Notes on a nanobody against a thioesterase superfamily protein

The target is a protein of the thioesterase superfamily, from Pseudomonadota; the sequence may be one domain of it.

Target sequence: MTKALTARRQDFRFLTQIQTRWSDNDMFGHINNVEYYRFFEMIVVEFLRGPCAMDLLNAQVVAFAAESLCRFRRPLSWPNPVSGGLKVESLGTSSVRYTIALFDDSSDEAAAEGHWVHVFVDRHNQRPTPIPALIRQVFQQHLG

Starting nanobody (the first working design): EVQLVESGGGLVQAGGSLRLSCVASGITDGLERMAWYRQPPGNERDWVATILGDRTNYADSVKGRFTVSRDNAKNTLYLQMNSLEPEDTATYYCWDVTRVIWGQGTLVTVSS

Here is the predicted structure of the unmutated complex.
């Protein structure tokens, strides 16, 4: 089955608010497409800092972005509230793919959705390394 | 051996408050990386709050109502829960991120 379904707020166990700014809007009054990728990264960072309890500044194993994609379904605008949902789509030895969606207050259907890929690497030598066991446990709890 | 023991759970009416404690034994280096999770009846475990050094993070559902803190002199992690709602009913667990251990949990029941 290849039917494209719009992600819904209820599909995501991790939801967080995104703080937007006046300058996120383009001249048409809608949040600029490039800012959606910033929101994706913000959601991933909040997930790592909160549920995963990762010390981003001091960790010996860090996460590098390898890929992201965003599908734009309808516009978002400052100052309307924006929230982001995250779940784990797939999980490798050193890599993780998150499914991410953005919402406003007007609908439980996503305004934008896509994915973000992290590869975990040793901070010192920057080679791929296994996802730390603690973080892997949290990722497994959020598989969807 | 390191053990975590939660306490302070009980029955409380909506709008009320509780303070949960998580006492760690066998620790000499403090509770720097800790979290609270909860498991509502018949549901999966949900993240509540994280304390990492001096920084705290909260799930949106509890932000402004719950406060996590620690007292390293007593090897104790706290969760102050205010303005409790029936949806907060769950077994609450503390989690020591550094040592990869969970407590056994304390039940909180919020009645309407």
């Amino acid at each position: 089955m290849t039917k494209a379904l719009t992600a819904r707020r209820q599909d995501f166990r991790f939801l967080t608010q995104i703080q937007t700014r006046w300058s996120d809007n383009d001249m048409f009054g809608h949040i600029n497409n490039v800012e959606y990728y910033r929101f994706f990264e913000m959601i991933v960072v909040e997930f790592l800092r909160g549920p995963c309890a990762m010390d981003l500044l001091n960790a010996q194993v860090v996460a590098f972005a390898a890929e992201s994609l965003c599908r734009f379904r309808r516009p978002l605008s400052w100052p309307n509230p924006v929230s982001g949902g995250l779940k784990v789509e797939s999980l490798g030895t050193s890599s993780v793919r998150y499914t991410i969606a953005l919402f406003d207050d007007s609908s439980d259907e996503a305004a934008a959705e896509g994915h973000w890929v992290h590869v975990f690497v040793d901070r010192h030598n920057q080679r791929p390394t296994p996802i730390p066991a603690l973080i892997r446990q949290v990722f497994q709890q959020h598989l969807g | 051996e390191v053990q975590l023991v939660e306490s302070g759970g009980g029955l409380v009416q909506a709008g009320g408050s509780l303070r949960l404690s998580c006492v760690a034994s066998g620790i000499t280096d403090g509770l720097e990386r800790m979290a609270w999770y909860r498991q509502p009846p018949g549901n999966e475990r949900d993240w509540v709050a994280t304390i990492l050094g001096d920084r705290t993070n909260y799930a949106d559902s509890v932000k402004g109502r719950f406060t996590v803190s620690r007292d390293n002199a007593k090897n104790t992690l706290y969760l102050q829960m205010n303005s409790l709602e029936p949806e907060d009913t769950a077994t609450y667990y503390c989690w020591d991120v550094t040592r990869v251990i969970w407590g056994q949990g304390t039940l909180v029941t919020v009645s309407s």

Every structure and every binding outcome in these notes is computed, and none has been measured. Residues are numbered sequentially along each chain.

1. Under R to T at position 33 and L to F at position 52, the interface with the target is predicted to become much weaker. The starting sequence stays the working design. Position 33 is in CDR1, where the binder's R33 hydrogen-bonds to the backbone of the target's A53. Position 52 is in CDR2, where L52 only grazes A53, M54 and D55. In the mutant, neither new side chain is placed with confidence. A likely factor is length: threonine is much shorter than arginine and may not reach the same partner. Both edits arrive together, so the phenylalanine cannot be judged separately.

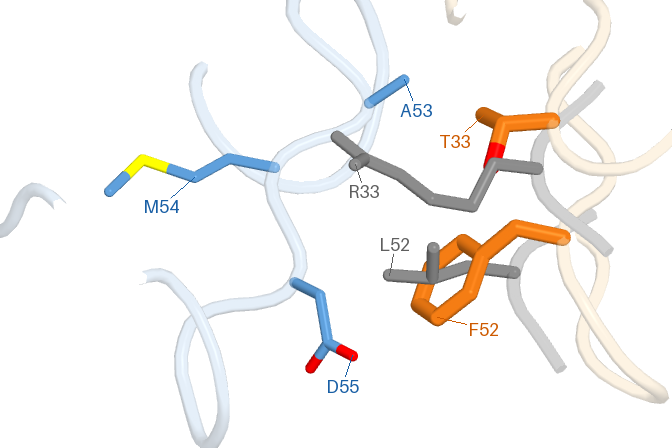
Close-up of R to T at position 33 and L to F at position 52, with target residues A53, M54 and D55; the old side chain is gray, the new one orange and the target's residues blue. Throughout, dashed lines are the polar contacts of just the one model drawn; the text goes by what most predictions agree on, which may be fewer bonds.

2. The change of T to Q at position 50 and L to T at position 52 hurts binding badly, according to the prediction. The mutant is dropped. Both positions are in CDR2. In the working design, T50 hydrogen-bonds to the backbone of the target's G50 and packs against G50 and A53, while L52 touches A53, M54 and D55 lightly. The model finds no reliable placement for Q50 or T52. Glutamine is longer than threonine, so it may not fit where the small side chain sat. That is an inference, and the loss of leucine at position 52 may matter as well.

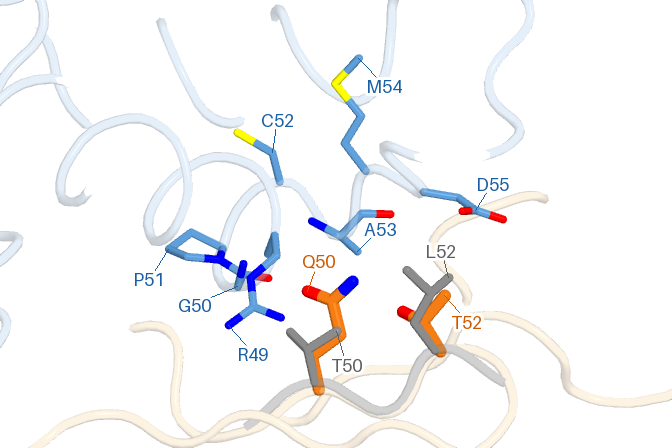
Close-up of T to Q at position 50 and L to T at position 52, the variant laid onto the earlier design's pose, with target residues R49 to D55.

3. The mutant with R to Q at position 55 and N to T at position 57 binds the target better, probably. It becomes the working design, and both edits are carried forward. Both positions are in CDR2. Before the change, the binder's R55 has no lasting contact, and N57 lightly touches the target's E46, R49 and G50. Afterwards, Q55 hydrogen-bonds to R49, while T57 still lightly touches R49 and G50. Nearby, the binder's W47 gains a hydrogen bond to the backbone of G50. Glutamine may suit this spot because it is polar but uncharged, so it can approach the positively charged R49 without repulsion. The two edits share the credit.

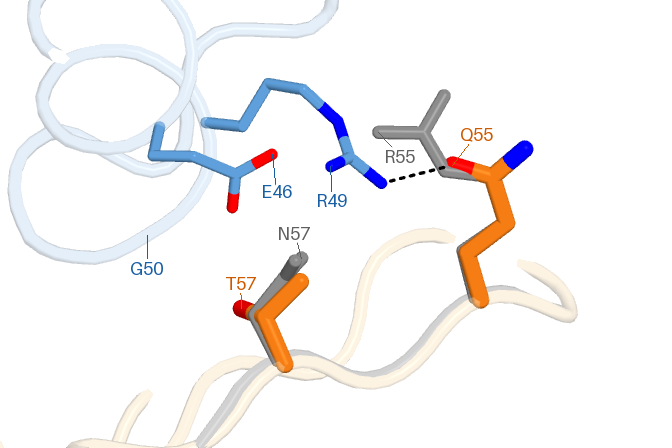
Close-up of N to T at position 57 and R to Q at position 55, with target residues E46, R49 and G50.

4. Affinity class for T to G at position 57 with W to Y at position 95: severely compromised, by prediction. The working design is unchanged. T57, in CDR2, makes light contact with the target's R49 and G50. W95, in CDR3, packs against L134 and V138 on a target helix. In the mutant, the positions of both G57 and Y95 are uncertain. Tyrosine is smaller than tryptophan and carries a polar hydroxyl, so it may cover these two greasy residues less well. Glycine has no side chain to offer, and the pair does not show which loss counts for more.

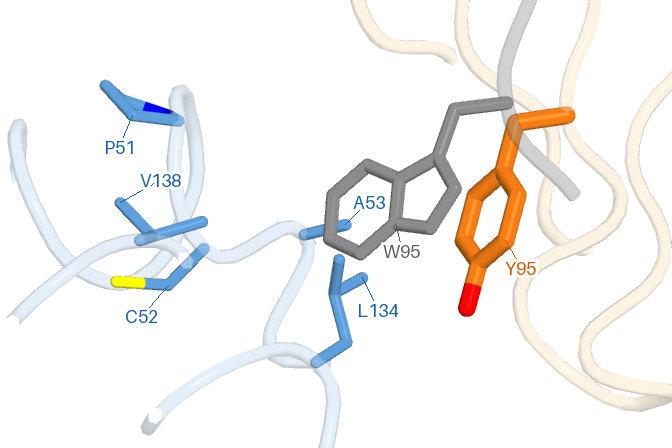
Close-up of W to Y at position 95, with target residues P51, C52, A53, L134 and V138.

5. Flagging L to N at position 52 with W to T at position 95: probably looser than the working design, which is kept. In the working design as it now stands, L52 packs against the target's A53, and W95 packs against L134 and V138. With the edits, N52 only brushes A53, M54 and D55, and T95 has just a faint contact with L134. Both replacements are smaller or more polar than the originals, which probably costs hydrophobic contact at two places at once. The drop is plain, though smaller than in the earlier setbacks.

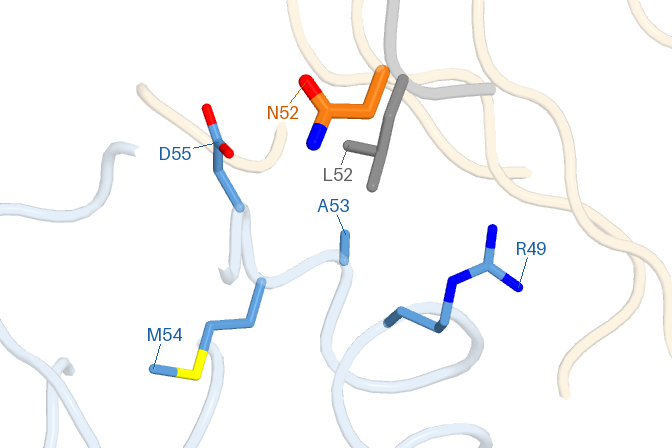
Close-up of L to N at position 52, with target residues R49, A53, M54 and D55.

6. Under R to F at position 33 and L to F at position 52, the interface with the target is predicted to become much stronger. This mutant becomes the working design, with both phenylalanines carried forward. R33 had been touching the target's A53 and D55 only lightly, whereas F33 packs against A53 and L134. Position 52 packs against A53 before and after. The whole pose also shifts. The binder's Y37 gives up a hydrogen bond to the backbone of P51, but now packs against Q141 and hydrogen-bonds to H142. T57 gains a hydrogen bond to the backbone of G50. Meanwhile, R45 loses its backbone hydrogen bond to R13, and W47 loses its bond to the backbone of G50. A plausible reading is that an aromatic, uncharged side chain at position 33 suits the hydrophobic A53 and L134 better than arginine does. The modelled gain still belongs to the pair and the new pose.

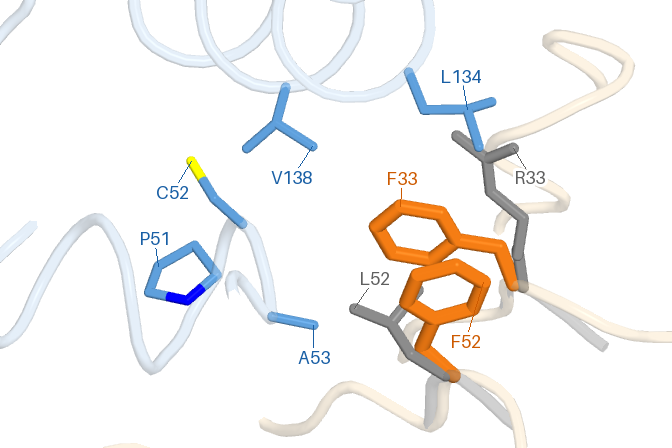
Close-up of R to F at position 33 and L to F at position 52, the old binder laid onto the new pose, with target residues P51, C52, A53, L134 and V138.

7. The change of T to N at position 57 and T to V at position 98 hurts binding, and the predicted loss is large. The working design stands. In CDR2, T57 hydrogen-bonds to the backbone of the target's G50 and packs against that residue. N57 still packs there, but its hydrogen bond moves to the backbone of R49. In CDR3, position 98 packs against L134 with either side chain. The binder's F33 also loses its packing on A53. These modest differences do not really account for so large a drop.

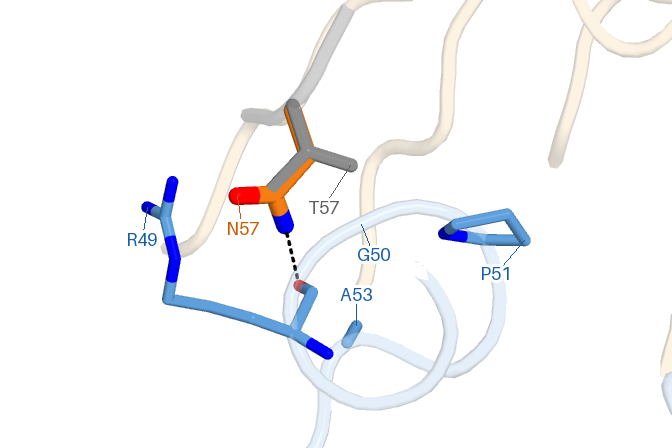
Close-up of T to N at position 57, with target residues R49, G50, P51 and A53.

8. The mutant with F to L at position 33 and T to W at position 57 binds the target much worse, probably. It is set aside. L33 keeps the packing on the target's L134 but loses A53. W57 actually touches more than T57 did: it packs against R49, G50 and A53 and hydrogen-bonds to the backbone of R49, though the bond to the backbone of G50 is gone. More contact at position 57 therefore does not bring a better prediction. One possible reason is that leucine, smaller than phenylalanine and not aromatic, fills the space near A53 less well.

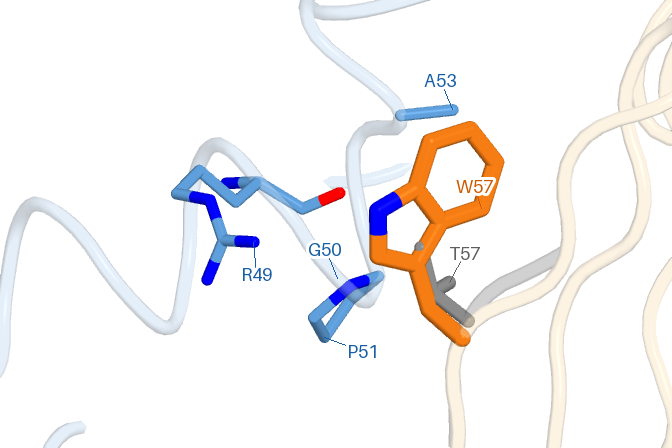
Close-up of T to W at position 57, with target residues R49, G50, P51 and A53.

9. Affinity class for W to F at position 95 with V to Y at position 100: strongly compromised, by prediction. Nothing is carried forward. Both positions are in CDR3. In the shifted pose, W95 packs against the target's Q137, V138 and Q141, and V100 packs against Q137. The model is unsure where F95 and Y100 go. Phenylalanine is aromatic but smaller than tryptophan, so it may not span the same three residues. Tyrosine is much bulkier than valine, and its share of the damage is unknown.

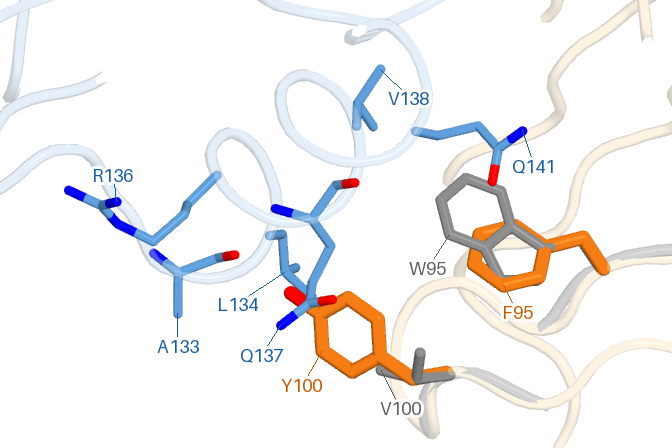
Close-up of W to F at position 95 and V to Y at position 100, the variant laid onto the earlier design's pose, with target residues A133, L134, R136, Q137, V138 and Q141.

10. Flagging F to G at position 52 with W to V at position 95: probably far looser than the working design, which remains in place. F52 had packed against the target's A53, and W95 against Q137, V138 and Q141. Neither G52 nor V95 holds a lasting contact. The pose shifts too: F33 leaves A53 and L134 for D55, and Y37 no longer packs against Q141. Y37 regains a hydrogen bond to the backbone of P51, and E44 forms a salt bridge with R13, but these do not rescue the prediction. Removing two large aromatic side chains probably strips away too much packing surface.

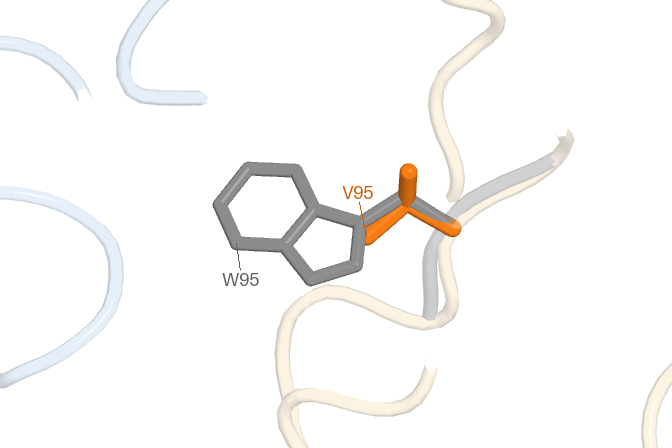
Close-up of W to V at position 95, the old binder laid onto the new pose, with no target residue close enough to be drawn.

11. Under V to L at position 97 and V to T at position 100, the interface with the target is predicted to become much weaker. The working design holds. V97 lightly touches the target's L134, Q137 and V138; L97 instead makes a hydrogen bond through its own backbone to Q137. V100 packs against Q137, and T100 does the same while adding a hydrogen bond. Elsewhere, D60 stops packing against T16, and T98 stops packing against L134. Those losses may contribute, but the contacts leave much of the drop unexplained.

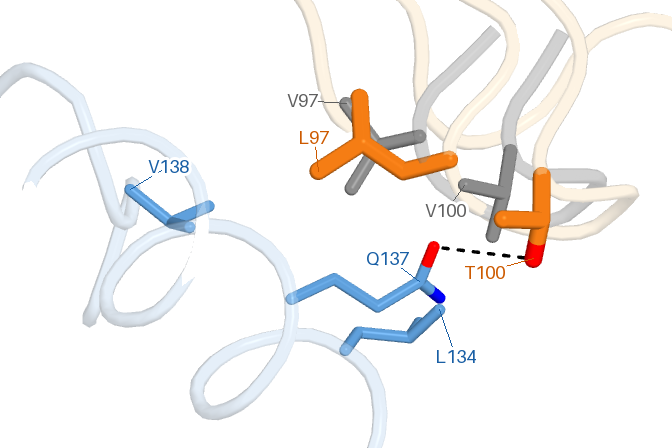
Close-up of V to L at position 97 and V to T at position 100, with target residues L134, Q137 and V138.

12. The change of F to Y at position 52 and Q to R at position 55 is neutral for binding, as far as the model can tell. The working design keeps F52 and Q55. Y52 packs against the target's A53, just as F52 does. Q55 had lightly touched R49 and A53, while R55 forms a salt bridge with D55, packs against it and hydrogen-bonds to the backbone of A53 and M54. The salt bridge makes sense between opposite charges, yet these added contacts bring no predicted gain.

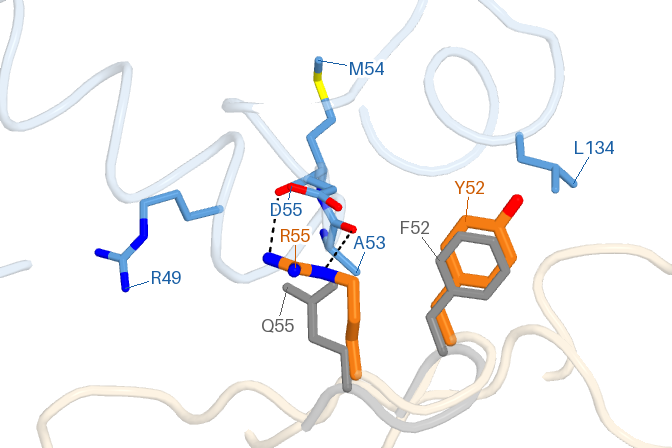
Close-up of Q to R at position 55 and F to Y at position 52, with target residues R49, A53, M54, D55 and L134.

13. The mutant with F to Y at position 33 and F to D at position 52 binds the target much worse, probably. It is not kept. F33 packs against the target's A53 and L134, and F52 against A53. Neither Y33 nor D52 has a dependable modelled position. Aspartate is small and charged, a poor match for the greasy contact with A53, and this may be the main problem. The tyrosine is not tested apart from it.

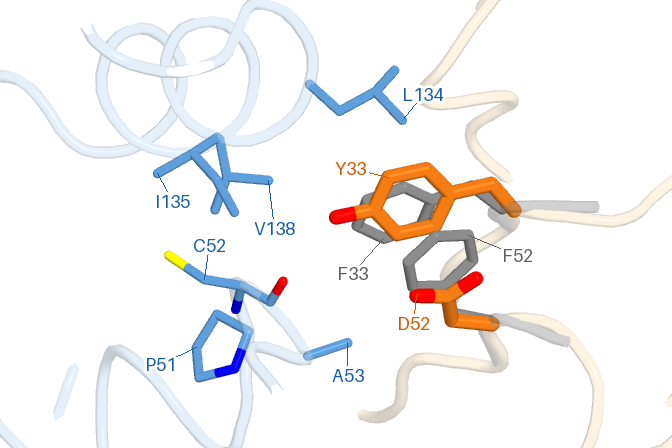
Close-up of F to Y at position 33 and F to D at position 52, the variant laid onto the earlier design's pose, with target residues P51, C52, A53, L134, I135 and V138.

14. Affinity class for F to E at position 33 with T to F at position 50: heavily compromised, by prediction. The working design does not change. F33 packs against the target's A53 and L134, while T50 lightly touches G50, P51 and A53. The placement of E33 and F50 cannot be trusted. A negative charge at position 33 is probably unwelcome beside hydrophobic A53 and L134. The large phenylalanine at position 50 may add to the trouble.

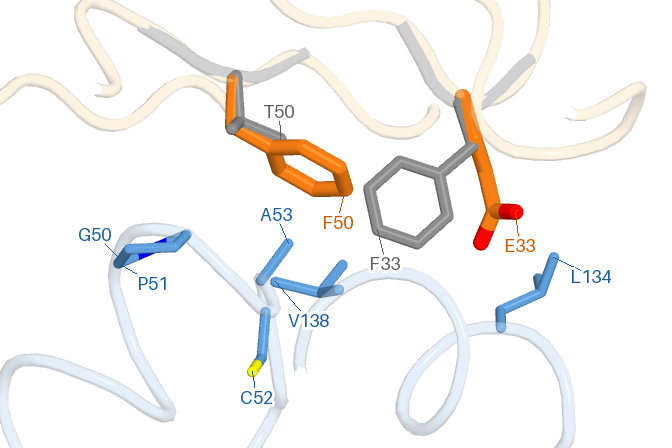
Close-up of F to E at position 33 and T to F at position 50, the variant laid onto the earlier design's pose, with target residues G50, P51, C52, A53, L134 and V138.

15. Flagging T to G at position 50 with F to L at position 52: probably far looser than the working design. T50 touches the target's G50, P51 and A53 lightly, and F52 packs against A53. The model gives no trustworthy position for G50 or L52 of the binder. Glycine removes the side chain at position 50, and leucine gives up the aromatic ring at position 52, so some packing is probably lost at both. Their separate effects remain unknown.

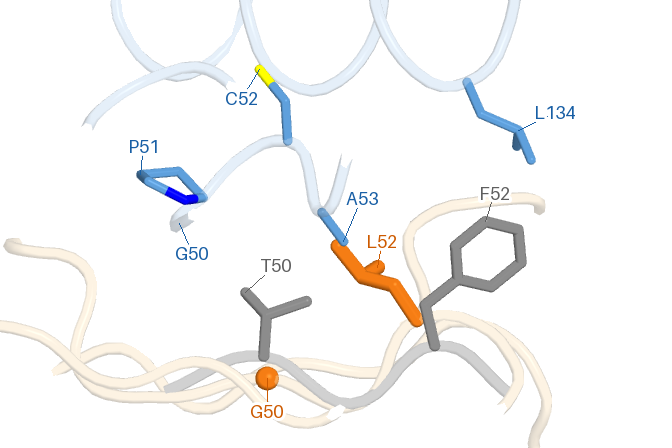
Close-up of F to L at position 52 and T to G at position 50, the variant laid onto the earlier design's pose, with target residues G50, P51, C52, A53 and L134.

The best design overall is the sixth mutant. It differs from the starting nanobody by F33, F52, Q55 and T57, and is predicted to bind far better.

Final nanobody: EVQLVESGGGLVQAGGSLRLSCVASGITDGLEFMAWYRQPPGNERDWVATIFGDQTTYADSVKGRFTVSRDNAKNTLYLQMNSLEPEDTATYYCWDVTRVIWGQGTLVTVSS

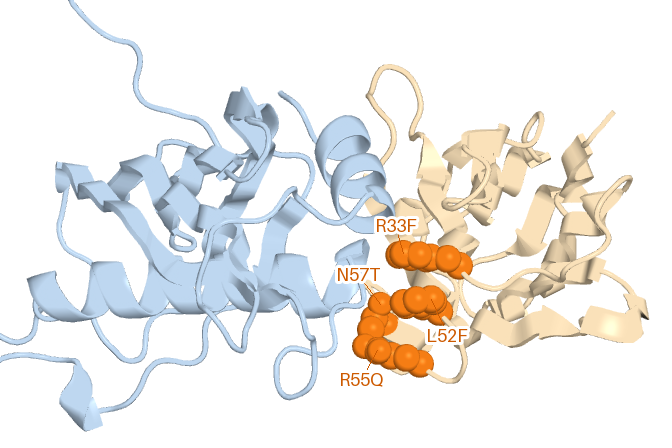
The whole final complex, with the target pale blue, the binder pale orange, and the side chains that differ from the start shown as orange spheres.

What this target wants from a binder

The predictions favor aromatic packing around the target's A53 and L134 and along the helix residues Q137, V138 and Q141. At position 33, phenylalanine is the preferred choice; mutants with threonine, leucine, tyrosine or glutamate there all fare much worse, though always with a second edit. At position 52, phenylalanine works beside F33, and tyrosine looks equivalent when paired with R55. Small, polar or charged replacements at 52 accompany losses. At position 95, tryptophan is favored: tyrosine, phenylalanine, threonine and valine all appear in weaker mutants.

The edge of the site asks for restraint. Threonine is favored at positions 50 and 57, where larger side chains and glycine alike come with losses. Position 55 is more forgiving, since glutamine and arginine seem interchangeable in the final pose. Valine is the safer choice at 97 and 100, although neither position is tested alone. In the framework, unchanged throughout, D46 pairs with the target's R13, W47 packs against F14, G50 and P51, Y37 engages Q141 and H142, and D60 holds T16 and Q17.

What to avoid, on these predictions, is shrinking W95 or putting charge at positions 33 or 52. Nor is a longer list of contacts a guarantee: W57 and R55 both add contacts without a predicted benefit.